Q: The target is an archaeal plasmid stabilization protein, or possibly one domain of it: MSYEVLIAAEINEFLQNRSGKTRGIIKENLKKLEENPYPGGGPGDRERLPLKGEKRFRMHIGGTWTAFYSILEDEREIRISEILPIGEAHKKYGY

The starting binder is a nanobody of 113 residues: EVQLVESGGGVVQPGGSLRLSCVASRIISSDRYMAWYRQTPGNQRDWLATIGGDGDTYYADSVKGRFTVSRDNAKNTVYLQMNSLRPEDTALYYCRDLSKGYWGQGTLVTVSS

Predicted starting complex, target first:
Amino acid sequence: MSYEVLIAAEINEFLQNRSGKTRGIIKENLKKLEENPYPGGGPGDRERLPLKGEKRFRMHIGGTWTAFYSILEDEREIRISEILPIGEAHKKYGY
Amino acid sequence: EVQLVESGGGVVQPGGSLRLSCVASRIISSDRYMAWYRQTPGNQRDWLATIGGDGDTYYADSVKGRFTVSRDNAKNTVYLQMNSLRPEDTALYYCRDLSKGYWGQGTLVTVSS
Repeated sequence: MSYEVLIAAEINEFLQNRSGKTRGIIKENLKKLEENPYPGGGPGDRERLPLKGEKRFRMHIGGTWTAFYSILEDEREIRISEILPIGEAHKKYGY
Repeated sequence: EVQLVESGGGVVQPGGSLRLSCVASRIISSDRYMAWYRQTPGNQRDWLATIGGDGDTYYADSVKGRFTVSRDNAKNTVYLQMNSLRPEDTALYYCRDLSKGYWGQGTLVTVSS
């Protein structure tokens, strides 16, 4: 059972403004969520955020980027809500 | 390889209750996400509930308020408490280790008068 990864238009625009190498690395890593978006099953790059009431997660990408996402099981969708440099992610969300 | 074994299925009248258990053959780390699904013949498996390592729980709208997922990590067991059962809840119920993608073999629940 696999998931569809959905990227909002503004995030897709962000990706288009990256170098082809960077865009490729980010997309390759986001594709991993299609197979397994949940923490605890492999590399320690995925983690649930401590926000109450929402199933919201983050994925570290290459030590450089952090992608934030939600898992919608009824729809079998992963919705990417943000992609930030890891330092900015830490500042914004405190982890 | 981890095996998941569901139990607790049976025949119950509408409005009744059942508690399903899912026992893992090996210790499952407390950070694993575990879920319950159900399936009727000819249909895809429907997601019902998820429980995470911190005890966070999530439910499909169709079962919210009637079903409760819980876990006992010392026993490698996940439970599904099903209340106010309806005939449309009749299905084969599966446990799944979402973190690893493993499925159990299922336990049959029949709700009929």

How does it sit on the target?

A: Every structure and effect described here comes from comparing computed predictions, and none is measured. Residues are numbered sequentially along each chain, without an antibody numbering scheme.

In the binder's CDR1, Y33 lies against target Y38, P39 and F57, while R32 hydrogen-bonds to the backbone of target G40. In CDR2, D54 and D56 form salt bridges with target R48, and Y58 rests on target K55. In CDR3, L98 meets target Y38, while S99 and K100 hydrogen-bond along the target loop from N36 to G41. The framework contributes too, with Y37 reaching target M1 and E73, and W47 covering target E73 and D74. This is the first working design, and all mutations are in the binder.

Q: Is binding enhanced by T50W/D56Q/L98W?

A: No, it is predicted to be diminished. Originally T50 grazes target Y38, L98 leans on it, and D56 pairs with target R48. The mutant cannot be placed reliably, so its contacts are unknown. Two tryptophans may crowd the same target ring, and glutamine gives up a charge, but these effects cannot be separated.

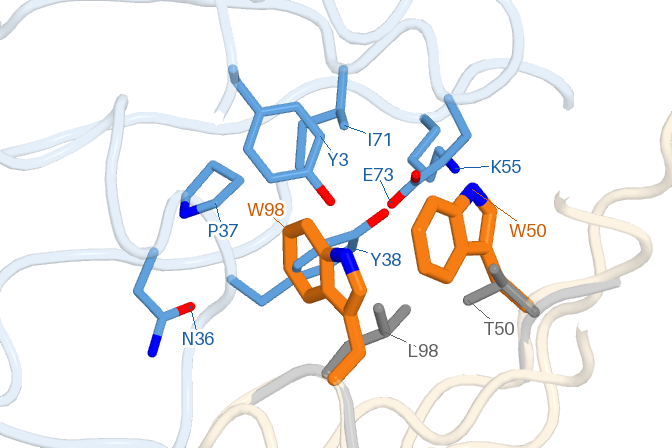
L98W and T50W overlaid on the earlier pose near target Y38, K55 and E73, with old side chains gray, new ones orange and target residues blue. In every panel, a dashed line is a polar contact in that particular model; the discussion ignores those that don't recur across predictions.

Q: Does Y33W/L98V make this a weaker binder?

A: Yes, weaker in the prediction. Binder Y33 and L98 both contact target Y38, and no dependable pose emerges once the first is enlarged and the second shortened. Both stay hydrophobic, which suggests that shape matters on this patch.

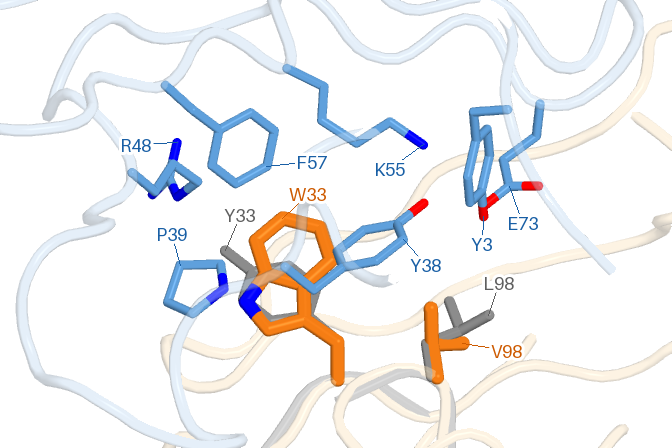
Y33W/L98V overlaid on the earlier pose, with target Y38, P39 and F57.

Q: True or false: Y33A weakens binding.

A: True, predicted binding weakens. Alanine removes the ring that spans target Y38, P39 and F57, and the binder's placement becomes uncertain. This lone mutation points directly to Y33, probably because its flat face suits a patch of aromatic and proline rings.

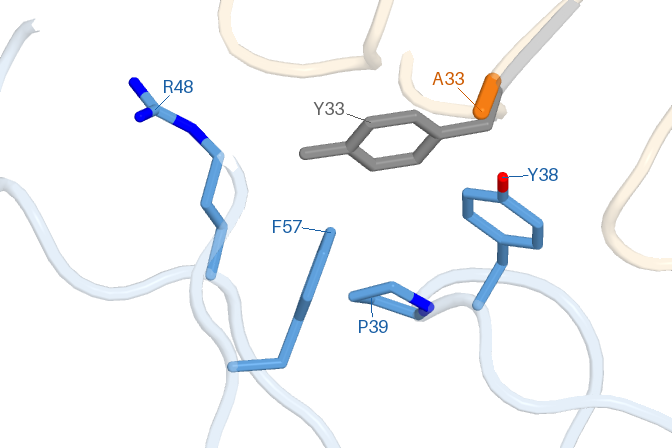
Y33A superimposed on the earlier pose beside target Y38, P39, R48 and F57.

Q: How does D56E/L98I/K100N compare with the working design?

A: It probably underperforms. Glutamate lengthens the acid facing target R48, isoleucine moves the branch point beside target Y38, and asparagine shortens the side chain that bonds to the backbone of target G41. The changes look mild, but without a trustworthy pose the contacts cannot explain the loss.

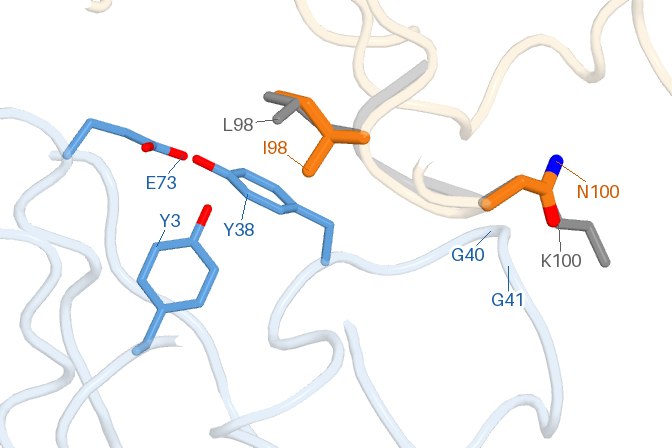
L98I and K100N set on the earlier pose near target Y38, G40 and G41.

Q: Is D56Y/T57W predicted to be an improvement?

A: Yes, an improvement, and it becomes the working design. Binder position 56 trades its salt bridge for a ring lying against target R48, K55 and F57. W57 only brushes target K55, where threonine had no stable contact. Binder D54 adds packing and a backbone hydrogen bond to target R48, and L98 gains a backbone bond to target N36. Meanwhile Y58 leaves target K55, and K100 loses its bond to target G41.

Arginine and lysine have long carbon stems on which a ring can rest, so tyrosine plausibly suits this site, although the paired mutations share the credit.

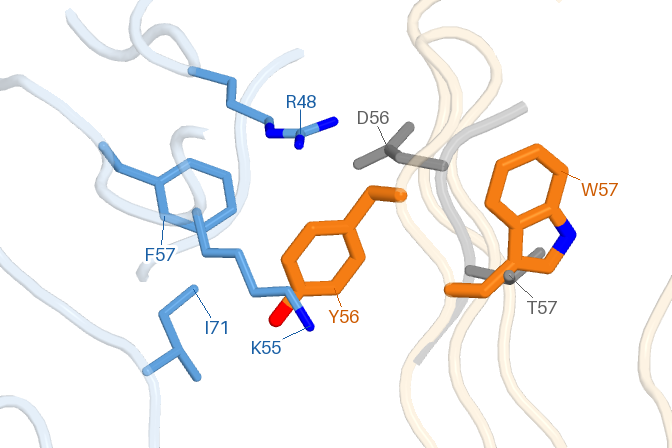
D56Y/T57W with target R48, K55, F57 and I71.

Q: Does L98Y/K100Y enhance binding?

A: No, predicted binding is greatly diminished. In the working design L98 fits against target Y38 and K100 against target G41, while the mutant has no clear docking position. Two bulky rings may be too much for CDR3 beside this target loop.

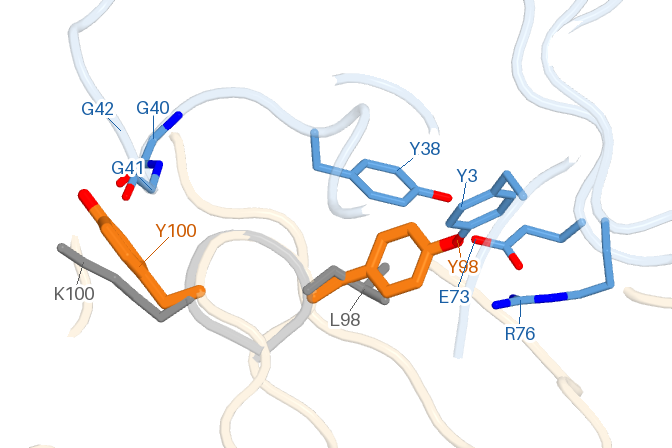
L98Y/K100Y overlaid on the earlier pose, with target Y38, G40, G41 and E73.

Q: Would Y56M/R96M make the binder weaker?

A: Yes, it is expected to be much weaker. A flexible chain replaces the ring across target R48, K55 and F57, and the binder also loses an arginine that just reaches target M1. No reliable pose remains. Y56 has more contact to lose, but R96 could matter for the shape of CDR3.

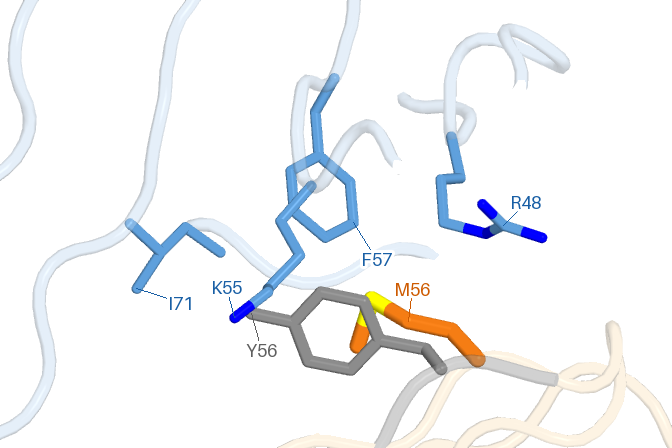
Y56M beside target R48, K55, F57 and I71.

Q: True or false: R96P/K100H makes a weaker binder.

A: True, far weaker as modelled. Binder R96 hardly meets target M1, and K100 rests on target G41. Proline restricts the backbone and could reshape CDR3, while histidine lacks lysine's reach. With the mutant's placement unresolved, both explanations are conjecture.

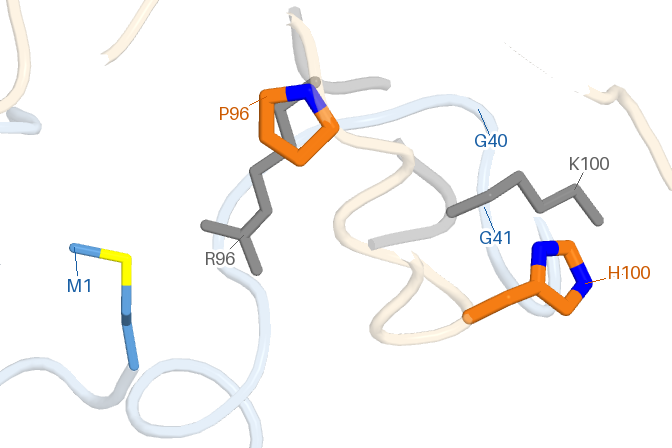
R96P/K100H superimposed on the earlier pose near target M1, G40 and G41.

Q: How does Y33Q/Y56H fare against the working design?

A: It probably underperforms by a wide margin. Both binder tyrosines contact target F57, with Y33 extending to target Y38 and P39, and Y56 to target R48 and K55. Smaller, more polar replacements likely cover this surface poorly, and the prediction settles on no convincing complex.

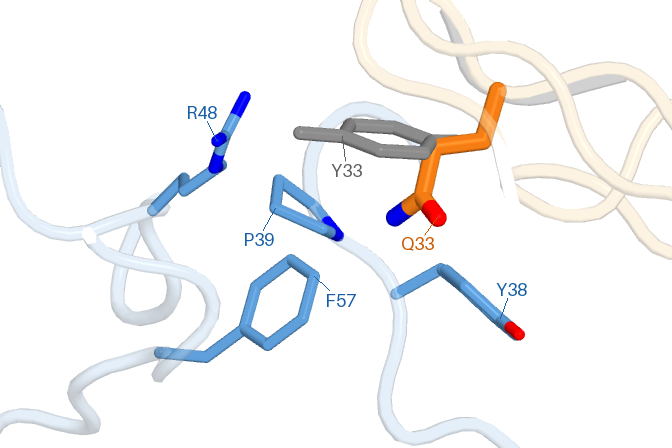
Y33Q set on the earlier pose, with target Y38, P39, R48 and F57.

Q: Is D31N/D54Q predicted to improve on the working design?

A: Yes, it improves, and both mutations carry forward. N31 gives up a faint contact with target P39. Q54 loses the salt bridge and packing with target R48 but keeps its backbone hydrogen bond there. New backbone bonds join binder G53 to target R48 and binder G55 to target K55, so a better-seated CDR2 may outweigh the lost charge pair.

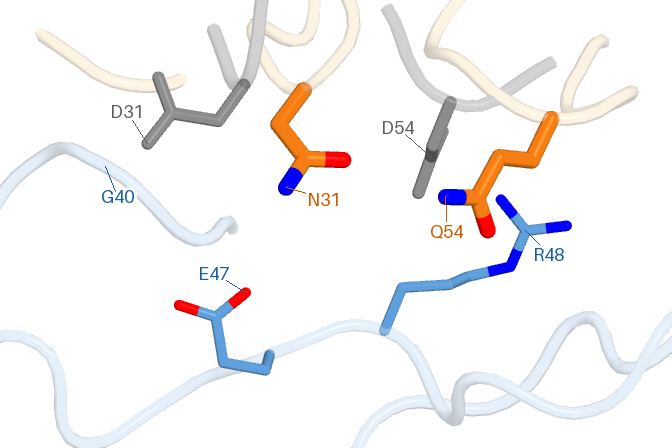
D31N/D54Q near target G40, E47 and R48.

Q: Is binding enhanced by Y56D/L98I?

A: No, it is predicted to fall sharply. I98 retains leucine's contacts with target N36 and Y38. D56, however, loses the ring's hold on target R48 and F57 without recovering its original salt bridge. The backbone bonds from binder G53, Q54 and G55 disappear, though W57 gains one to target K55. The damage appears to centre on CDR2, but I98 may contribute.

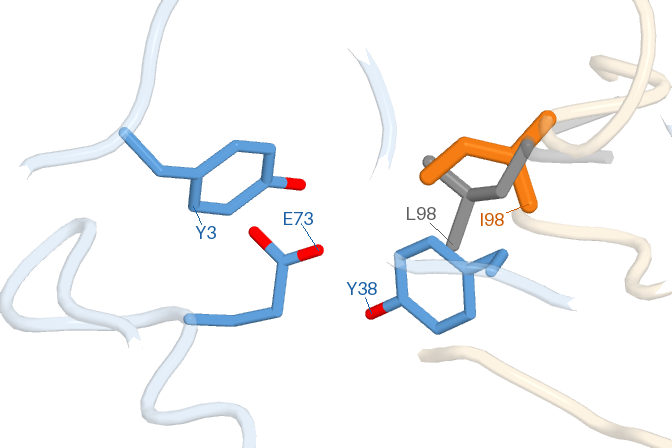
L98I with target Y3, Y38 and E73.

Q: Does Y59F/L98I weaken the binder?

A: Yes, greatly, according to the prediction. Binder Y59, which loses its hydroxyl, only skims target D74, and L98 beside target Y38 becomes its isomer. Yet the mutant cannot be positioned with confidence. The contacts do not explain so large a drop.

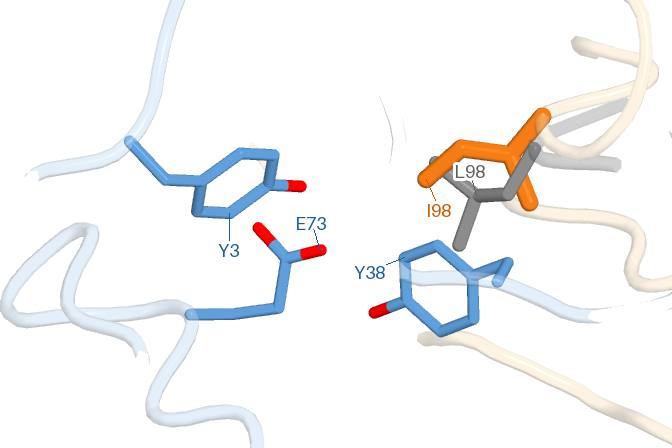
L98I beside target Y3, Y38 and E73.

Q: True or false: Y56F/Y58R/L98I weakens binding.

A: True, computed binding is far weaker, with no well-defined pose. In the working design Y56 lies on target R48 and F57, Y58 is back against target K55, and L98 meets target Y38. Arginine could be repelled by that lysine, or the hydroxyl of Y56 could matter. Every mutant containing L98I has also lost ground, though always with other mutations present.

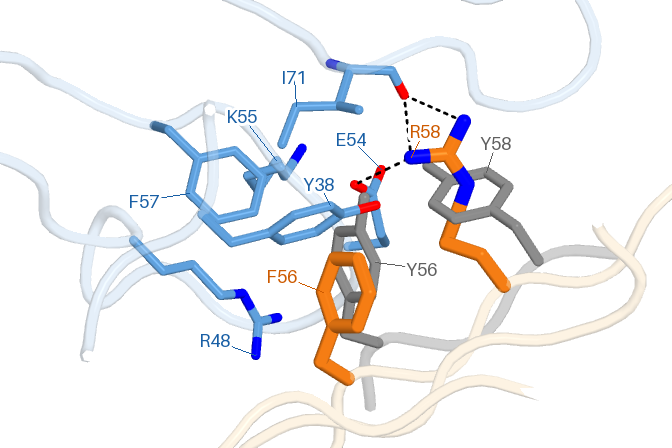
Y56F and Y58R among target R48, K55, F57 and I71.

Q: How does Y58Q compare with the working design?

A: It probably outperforms it, and it takes its place. Instead of resting on target K55, binder position 58 now hydrogen-bonds to the backbone of target I71. Binder Q54 gains packing against target R48, while G55 loses its bond to target K55. Glutamine's flexible amide seems well suited to reaching exposed backbone here.

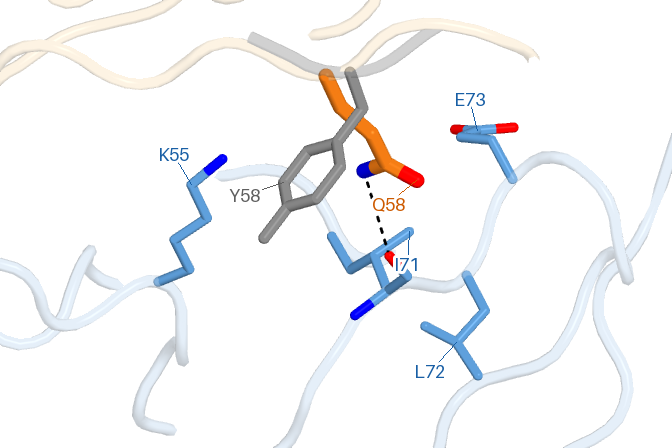
Y58Q with target K55, I71, L72 and E73.

Q: Is T50V/Q54D/L98Q predicted to be an improvement?

A: Yes, and all three mutations enter the working design. V50 sits against target Y38, which threonine only grazed. D54 restores the salt bridge to target R48, although contact with target P50 goes, as do the backbone bonds from binder positions 53 and 54 to that arginine. Q98 stays on target Y38 and exchanges a backbone bond to target N36 for a hydrogen bond to target E73.

Valine offers the target ring a methyl in place of a hydroxyl, and glutamine combines a carbon stem with a polar tip. Any of the three mutations could drive the gain.

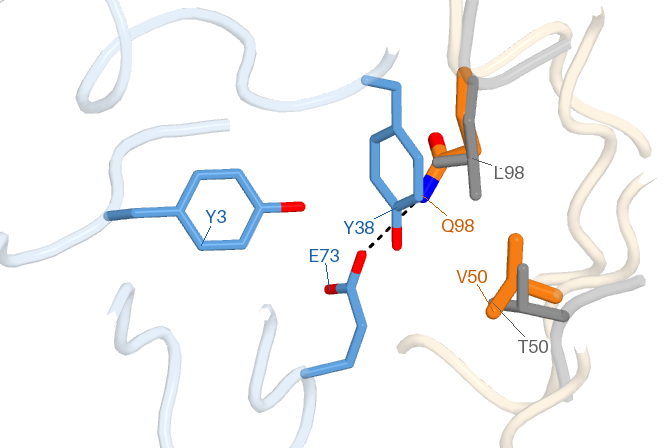
L98Q and T50V near target Y3, Y38 and E73.

Q: Does Q58L/Y59F enhance binding?

A: No, predicted binding is diminished. By now binder Q58 bonds to the backbone of target I71 and E73 and lies against the latter. Leucine's side chain cannot make those bonds and only brushes target K55 and I71. Binder position 59 skims target D74 either way, so losing the amide is the likelier cause.

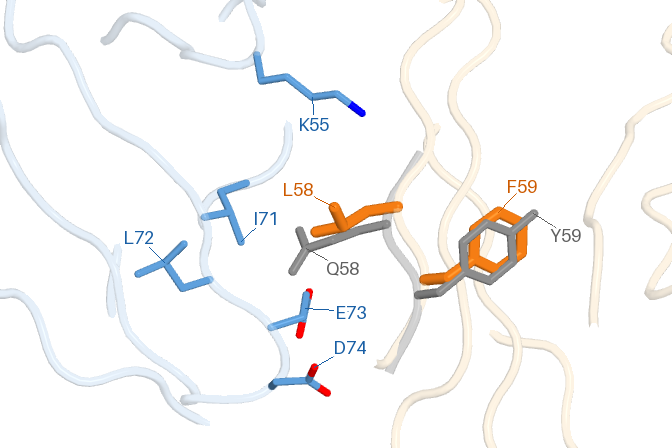
Q58L/Y59F beside target K55, I71, E73 and D74.

Q: Would W57V make a weaker binder?

A: Not weaker, just about equivalent in the prediction, so the working design keeps W57. Either residue hydrogen-bonds to target K55 through its own backbone, which probably explains why the large ring is dispensable.

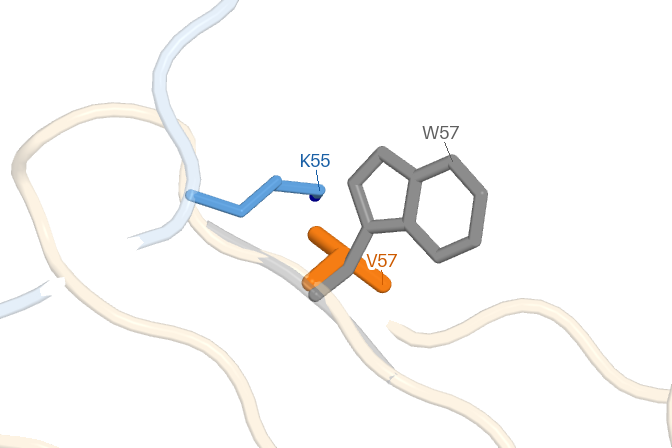
W57V next to target K55.

Q: True or false: Y56H weakens binding.

A: True, it is predicted to be far weaker. Histidine still meets target R48 and F57 but no longer covers target K55, and binder W57 loses its backbone bond to that lysine. The larger tyrosine ring may both fill the site and hold the neighbouring backbone in place.

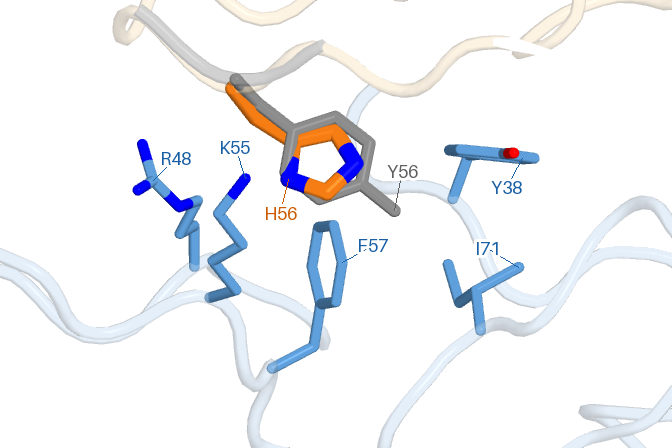
Y56H among target Y38, R48, K55 and F57.

Q: Which design comes out best overall?

A: The one carrying D31N/T50V/D56Y/T57W/Y58Q/L98Q, with position 54 back at its original aspartate. It is predicted to bind far better than the start, and its interface is modelled with confidence.

Its sequence is: EVQLVESGGGVVQPGGSLRLSCVASRIISSNRYMAWYRQTPGNQRDWLAVIGGDGYWQYADSVKGRFTVSRDNAKNTVYLQMNSLRPEDTALYYCRDQSKGYWGQGTLVTVSS

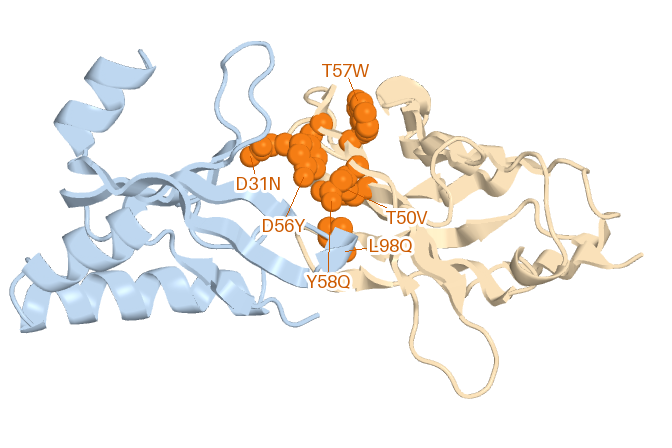
The whole final complex, with the target pale blue, the binder pale orange and side chains that differ from the start as orange spheres.

Q: What does this target want from a binder?

A: The predictions favor tyrosines at binder positions 33 and 56, the first across target Y38, P39 and F57, the second across target R48, K55 and F57. They also favor glutamine at 58, bonding to the target backbone around I71. Single mutations support all three choices.

With less direct evidence, they favor compact V50 and polar Q98 around target Y38. Binder position 54 can engage target R48 through an acid or through its backbone, while 57 works through its backbone and accepts tryptophan or valine. Binder S99 and K100 line the target loop from N36 to G41, and framework Y37 and W47 cover target M1, E73 and D74. Binder D61 makes a backbone bond to target D74 but brings like charges close, and changing it remains untested.

The predictions disfavor shrinking either key tyrosine. Combinations that put aromatic or beta-branched residues at binder position 98, replace R96 or K100, or include Y59F also fare poorly, though none of those mutations is assessed alone.